Scientist: A leucine in a target loop lies at the heart of this site, ringed by nanobody side chains. The target is the SANT domain of the ISWI chromatin-remodeling ATPase ISW1 from Saccharomyces cerevisiae.

Its sequence is: NKRTYSEEEDRFILLMLFKYGLDRDDVYELVRDEIRDCPLFELDFYFRSRTPVELARRGNTLLQC

The starting nanobody is: EVQLVESGGGLVQPGGSLTLSCAASGFDASDHLMAWYRQAPGKKRELVAGIQSGGGADYMDSVKGRFTISRDNAKNSVYLQMNSLRAEDTAVYYCATLILELDPEKPTFYILWGQGTLVTVSS

Computed backbone of the complex, before any changes:
């Protein structure tokens, strides 16, 4: 029922945050777009369906570690 | 050097079965989403199945119920069990994953592909 992010998904979020920078107001829209454009995530319906707000929540959690 | 090596392809009759293997080296596949793609002559490469690092698997609609992706982390390997094979399954099958390069000055990723293994389903 309740899926959580995999290690690869977490690393991908962090990589995209490093690529675009945290200073952009739209960084999590860019992360979402990168997820949707990556061929390896084509069948990963959970990850592809995350909203920028959900990705921001996860990104903030990852950055606290 | 990071590498994926597929094996197990061959000629099989319709209705038959085949197991493909993908051996990873130079990185720990247990931490990676691993995928099987296929490409038939004259067609675009298409994603067949993927398996998450936590074990969750997803499949394209046309292979659900016939194909099973699995991993053996002790052997750093991923498998595709193909049952009830049909002529339209004929293709070169490729193992793939993302390689993330965490260079602080140029963070990037690329898709690592194996060389492919040919599966021919013919009577």
């Amino acid at each position: 029922n309740k899926r959580t992010y995999s290690e690869e998904e977490d690393r991908f979020i962090l990589l995209m945050l490093f690529k675009y920078g945290l200073d952009r107001d739209d960084v999590y829209e860019l992360v979402r777009d990168e997820i949707r454009d990556c061929p390896l995530f084509e069948l990963d319906f959970y990850f592809r369906s995350r909203t920028p707000v959900e990705l921001a929540r996860r990104g903030n959690t990852l950055l606290q570690c | 050097e990071v590498q994926l090596v597929e094996s197990g392809g061959g000629l099989v009759q319709p209705g038959g079965s085949l197991t493909l293997s993908c051996a990873a080296s130079g990185f720990d596949a247990s931490d990676h989403l691993m995928a099987w793609y296929r490409q038939a002559p004259g067609k675009k490469r298409e994603l067949v199945a993927g398996i998450q690092s936590g074990g969750g698997a997803d499949y394209m609609d046309s292979v659900k119920g016939r194909f099973t992706i699995s991993r053996d982390n002790a052997k750093n390997s991923v498998y595709l069990q193909m049952n009830s094979l049909r002529a339209e399954d004929t293709a070169v099958y490729y193992c793939a994953t993302l390689i993330l390069e965490l260079d602080p000055e140029k963070p990037t990723f690329y898709i690592l592909w194996g060389q492919g293994t040919l599966v021919t389903v013919s009577s």

How do they meet?

Colleague: With each chain numbered sequentially, that leucine is target Leu40, surrounded by binder Leu33, Tyr37, Leu98 and Ile111. The binder's CDR3 loop also covers a target helix bearing Arg11, Phe12, Leu15 and Phe18. These structures and all the effects of replacements come from computation, not from experiment.

Scientist: Suppose the binder takes Leu33 to Arg, Ser53 to His, Leu102 to Trp and Phe109 to Ile.

Colleague: That mutant is predicted to be strongly deleterious. It alters all three CDRs, including side chains resting on target Leu40 and Leu15. No reliable pose emerges, so the cause is unclear.

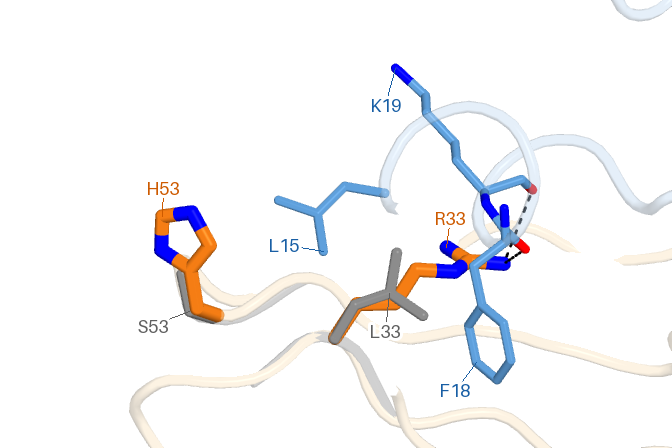
Leu33 to Arg and Ser53 to His, with the old binder overlaid on the new pose, old side chains gray, new ones orange, and target Leu15, Phe18 and Lys19 blue. Here and below, any dashes link polar atoms that lie close in one sampled model; the text counts only contacts that most of the models share.

Scientist: What about Leu33 to Arg with Thr97 to Met?

Colleague: The pair is predicted to be neutral. In CDR1, Arg33 still lies against target Leu40, hydrogen bonds to its backbone and reaches Glu8 and Phe41, so its long stem may substitute for leucine. Binder residue 97 only grazes Leu40 either way. The start remains the working design.

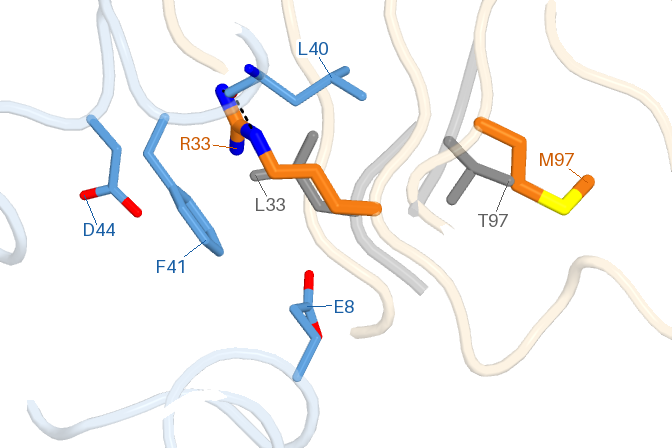
Leu33 to Arg and Thr97 to Met, with target Glu8, Leu40 and Phe41.

Scientist: And Leu100 to Lys, Leu102 to Tyr, Pro107 to Tyr and Thr108 to Trp?

Colleague: This scores far below the working design. The original CDR3 residues gather around target Leu15. Charge and bulk may suit that nonpolar patch poorly, but there is no dependable structure to check.

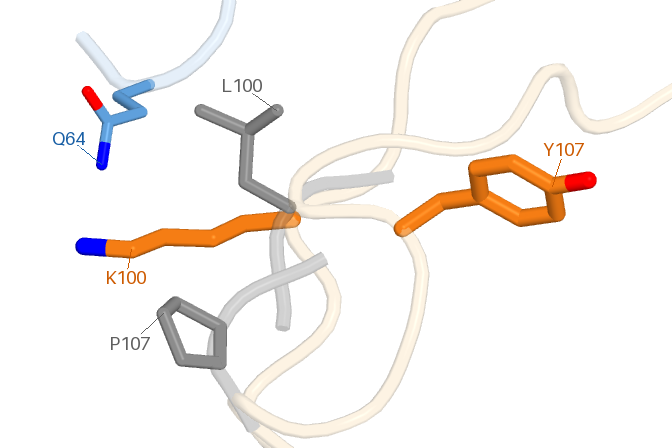
Leu100 to Lys and Pro107 to Tyr, old binder overlaid on the new pose, with target Gln64.

Scientist: How does Leu100 to Ile fare alone?

Colleague: It is predicted to impair binding, though with some doubt. Isoleucine still touches target Arg11, Phe12 and Leu15, but binder Leu33 and Leu98 lose target Leu40. Branching nearer the backbone may shift how the binder sits.

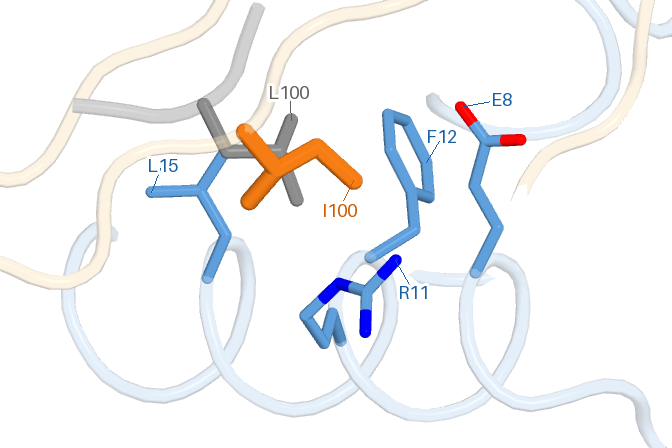
Leu100 to Ile, with target Arg11, Phe12 and Leu15.

Scientist: Ala96 to Thr with Pro107 to Val?

Colleague: The calculation strongly disfavors them. In CDR3, Ala96 only brushes target Leu40, while Pro107 rests on target Leu15, Phe18 and Lys19. The mutant cannot be placed reliably, and neither replacement can be singled out.

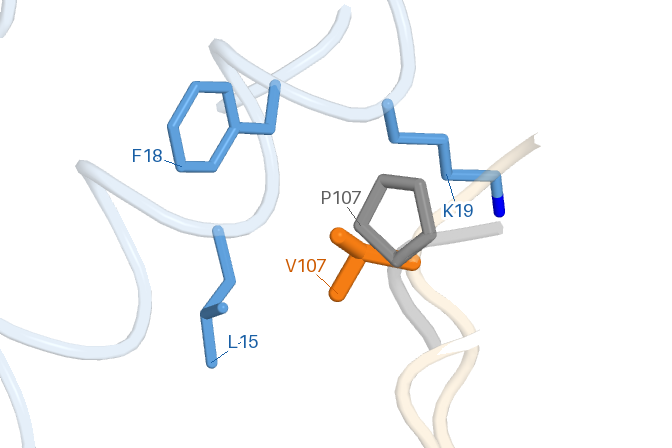
Pro107 to Val, with target Leu15, Phe18 and Lys19.

Scientist: And Pro107 to Leu?

Colleague: That is predicted to improve binding greatly, and it enters the working design. Leu107 meets the same target residues as proline, while binder Phe109 gains target Cys38 and binder Leu98 loses target Phe12. Those shifts hardly explain so large an effect. Perhaps the longer nonpolar side chain fits the helix more closely, or losing proline relaxes the loop.

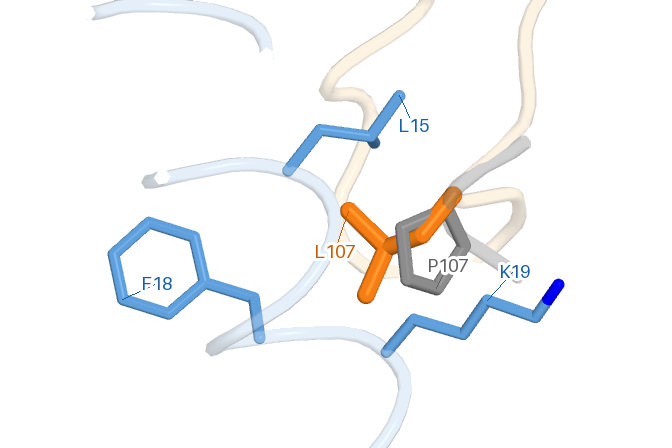
Pro107 to Leu, with target Leu15, Phe18 and Lys19.

Scientist: What of Asp31 to Lys, Leu33 to Tyr, Tyr59 to Leu and Thr108 to Arg?

Colleague: Together they are predicted to destabilize the complex severely. Binder Asp31 and Leu33 normally engage target Arg11 and Leu40 respectively, whereas the other two are peripheral. That points tentatively to CDR1, though the mutant's pose is uncertain.

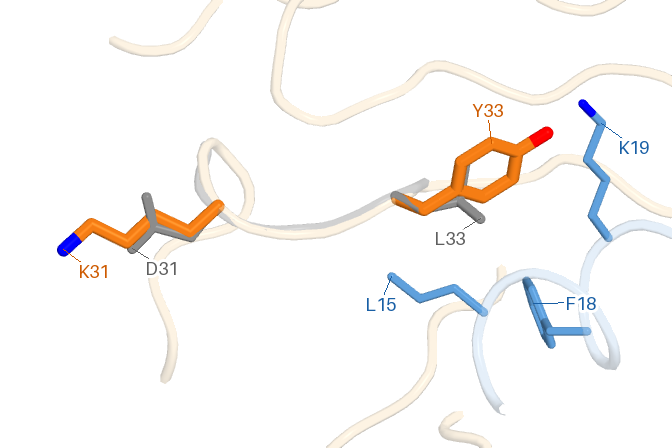
Leu33 to Tyr and Asp31 to Lys, old binder overlaid on the new pose, with target Leu15, Phe18 and Lys19.

Scientist: Consider His32 to Arg, Leu33 to Met, Leu98 to Tyr and Leu100 to Trp.

Colleague: That combination scores far lower. Tyr98 hydrogen bonds to target Arg11 but gives up Cys38 and Phe41, Trp100 loses target Phe12, and Arg32 withdraws from target Glu8. Met33 preserves leucine's packing. The aromatic rings may be too large for the space between the target's helix and loop.

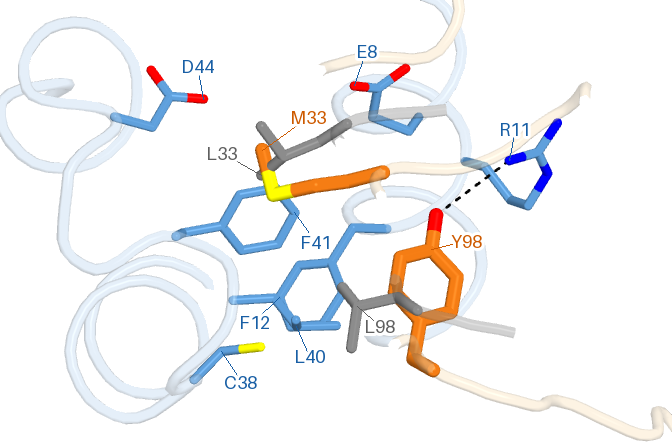
Leu33 to Met and Leu98 to Tyr, with target Arg11, Cys38, Leu40 and Phe41.

Scientist: Asp31 to Ser, His32 to Tyr, Asp58 to Glu and Thr108 to Gly?

Colleague: The predicted effect is neutral, so they are not kept. Ser31 removes a negative charge near target Glu7, and Glu58 still leans on target Leu43. However, CDR3 loses some packing on target Phe12 and Leu15, so gains and losses may cancel.

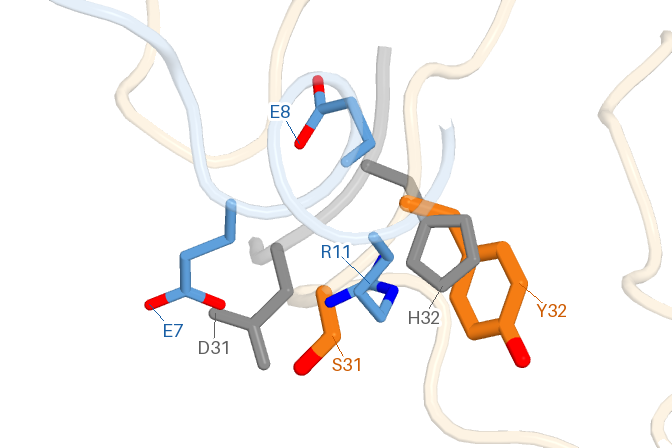
Asp31 to Ser and His32 to Tyr, with target Glu7, Glu8 and Arg11.

Scientist: What does Asp58 to Leu do by itself?

Colleague: It is predicted to be highly deleterious. Asp58 in CDR2 lies against target Leu43, so leucine might seem a natural partner, yet no trustworthy pose results. The contacts do not explain why.

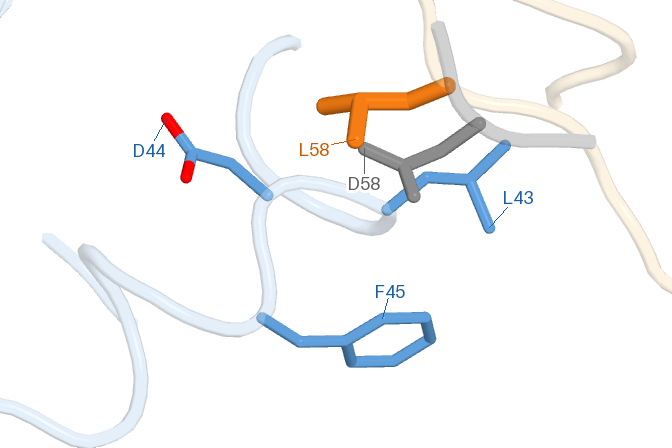
Asp58 to Leu, with target Leu43, Asp44 and Phe45.

Scientist: How about Gln52 to Tyr, Leu100 to Ile, Glu105 to Pro and Phe109 to Tyr?

Colleague: This mutant is heavily disfavored by the calculation. Tyr52 preserves the hydrogen bond to target Asp44, and binder residue 105 has no lasting contact. But Ile100 loses target Arg11 and Phe12, and Tyr109 trades target Leu15 and Cys38 for a hydrogen bond to Glu34, plausibly a poor exchange.

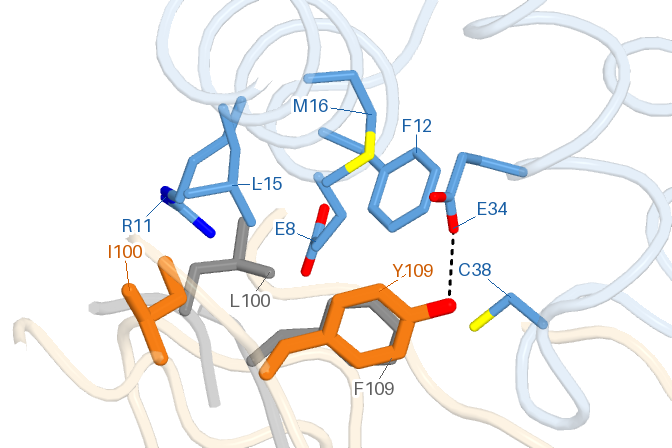
Phe109 to Tyr and Leu100 to Ile, with target Phe12, Leu15 and Glu34.

Scientist: Leu33 to Lys with Leu98 to Tyr?

Colleague: They are predicted to impair binding sharply, leaving no credible pose. Both binder leucines cover target Leu40 and Phe41, where burying a charge and a hydroxyl together could be costly.

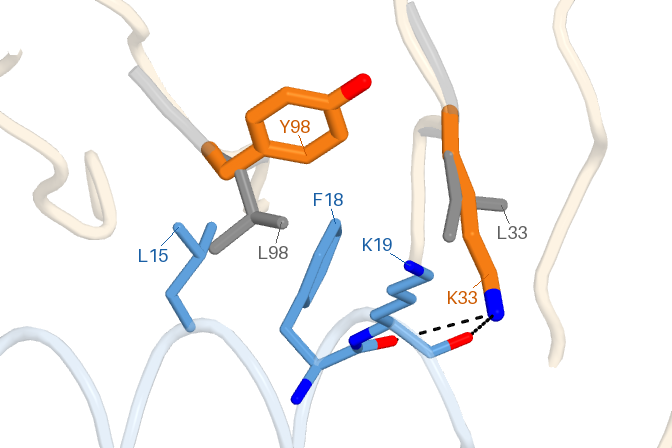
Leu98 to Tyr and Leu33 to Lys, old binder overlaid on the new pose, with target Leu15, Phe18 and Lys19.

Scientist: And just Gln52 to Tyr with Leu100 to Ile?

Colleague: These score far below the working design, even without the replacements at 105 and 109. Tyr52 adds contact with target Glu8, but Ile100 again retains only target Leu15. That fits the probable penalty for Ile100 alone, although tyrosine may contribute.

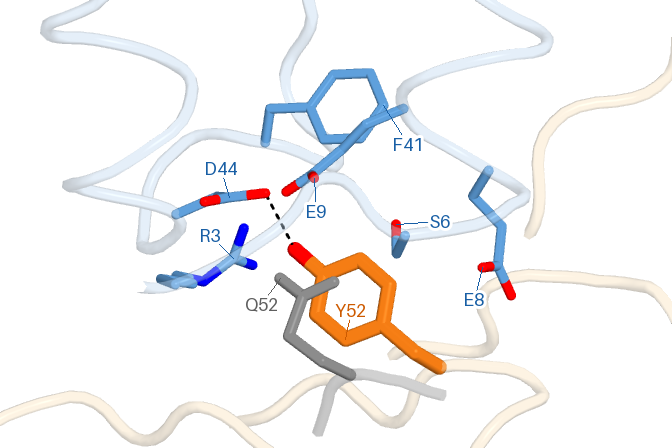
Gln52 to Tyr, with target Ser6, Glu8 and Asp44.

Scientist: Take Leu33 to Ile, Ala35 to Phe, Gln52 to Trp and Ile111 to Val.

Colleague: The set is predicted to destabilize the complex greatly. Binder positions 33, 35 and 111 border target Leu40, and Gln52 bonds to target Asp44. Reshaping them together may spoil the fit to that loop, but the new arrangement is unresolved.

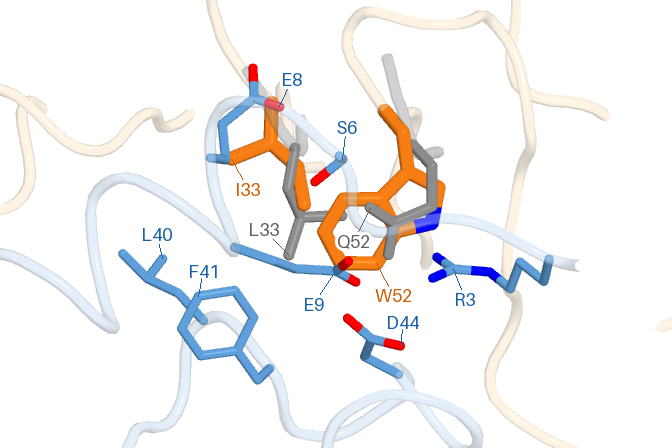
Gln52 to Trp and Leu33 to Ile, with target Leu40, Phe41 and Asp44.

Scientist: What about Leu102 to Phe with Thr108 to Gly?

Colleague: The pair is predicted to be beneficial, and both join the working design. Where Leu102 reaches only target Leu15, the broader ring spans Arg11, Leu14, Leu15 and Phe18. Gly108 stays marginal, and binder Asp31 gains a salt bridge to target Arg11. Wider coverage of the helix is a plausible reason, though neither replacement is tested alone.

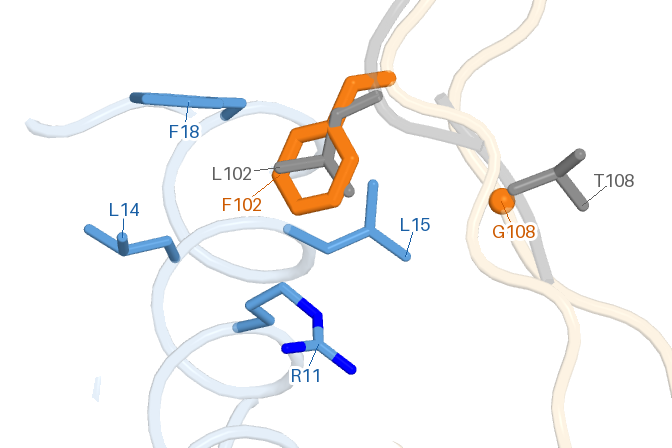
Leu102 to Phe and Thr108 to Gly, with target Arg11, Leu14, Leu15 and Phe18.

Scientist: His32 to Ser, Gln52 to Tyr, Phe102 to Ile and Glu105 to Gly?

Colleague: This scores about level with the working design, which stands. Ile102 surrenders nearly all the ring's contacts, while Tyr52 rests on target Ser6 and Glu8, and binder Ala35 and Tyr37 gain contacts around target Leu40. These may compensate. Evidently Tyr52 can be tolerated, and Phe102 is not indispensable.

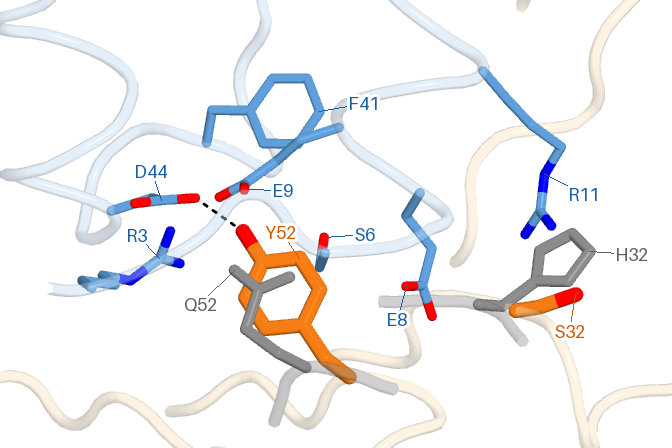
Gln52 to Tyr and His32 to Ser, with target Ser6, Glu8 and Asp44.

Scientist: And Leu33 to Val, Ser53 to Asn, Tyr59 to Val and Thr97 to Trp?

Colleague: The calculation disfavors them by a wide margin and gives no firm pose. Valine may fall short of target Leu40 and Phe41, or tryptophan may crowd the base of CDR3, but both ideas are guesses.

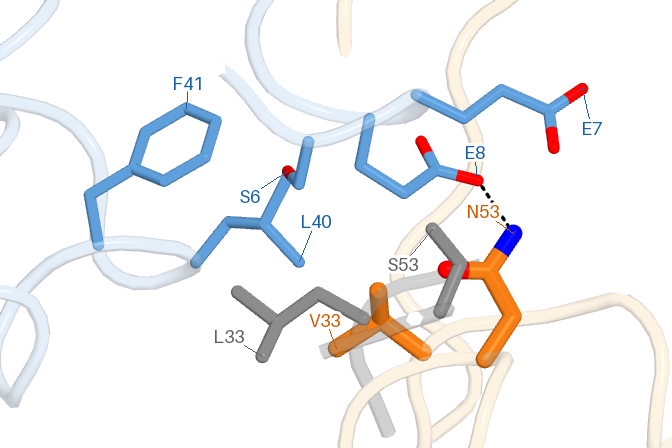
Leu33 to Val and Ser53 to Asn, with target Glu8, Leu40 and Phe41.

Scientist: What of Asp31 to Thr, Gly54 to Ser, Asp58 to Pro and Lys106 to Asp?

Colleague: They are predicted to stabilize the complex, and all are kept. Thr31 forfeits the salt bridge to target Arg11 but retains its backbone hydrogen bond there and removes the like charge beside target Glu7. Pro58 stays against target Leu43, Ser54 skims target Ser6, and Asp106 makes no stable contact. Binder Ser53 gains hydrogen bonds to target Glu7 and Glu8. Less repulsion and a better seated CDR2 may both help, but the credit cannot be divided.

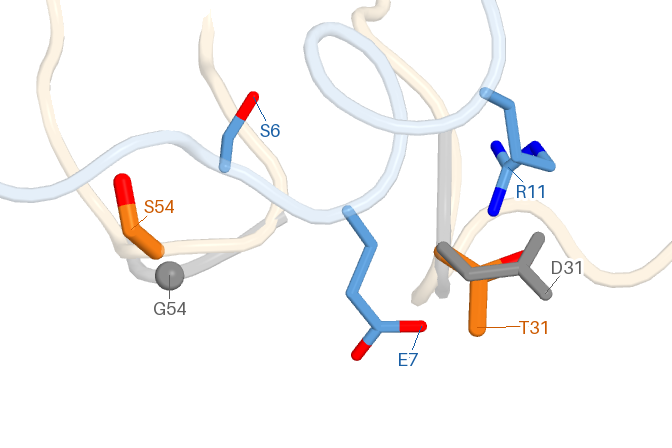
Asp31 to Thr and Gly54 to Ser, with target Ser6, Glu7 and Arg11.

Scientist: Which design ranks highest overall?

Colleague: This one, which scores far above the start and has a confidently predicted interface. It carries Thr31, Ser54, Pro58, Phe102, Asp106, Leu107 and Gly108.

Its sequence is: EVQLVESGGGLVQPGGSLTLSCAASGFDASTHLMAWYRQAPGKKRELVAGIQSSGGAPYMDSVKGRFTISRDNAKNSVYLQMNSLRAEDTAVYYCATLILEFDPEDLGFYILWGQGTLVTVSS

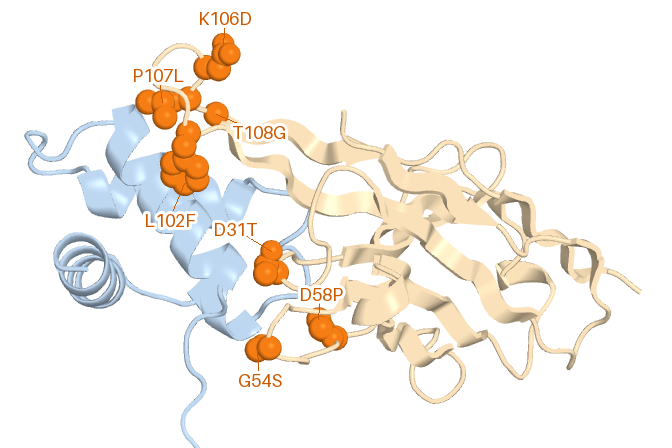
The final complex, with the target pale blue, the binder pale orange and side chains that differ from the start as orange spheres.

Scientist: So what does this target want from a binder?

Colleague: The predictions favor a well fitted nonpolar core. Binder Leu33, Leu98, Ile111 and framework Tyr37 enclose target Leu40, while binder Leu100, Phe102, Leu107 and Phe109 cover the helix around target Leu15. Leucine at 107 has the clearest individual support. At the rim, they favor uncharged polar residues, with binder Thr31, Gln52 and Ser53 facing target Glu7, Asp44 and Glu8.

They disfavor leucine at binder position 58, where aspartate, glutamate and proline are all accommodated, and probably isoleucine at 100. Combinations placing bulkier or more polar side chains at 98, 100 or 109 also score poorly, even when they add hydrogen bonds.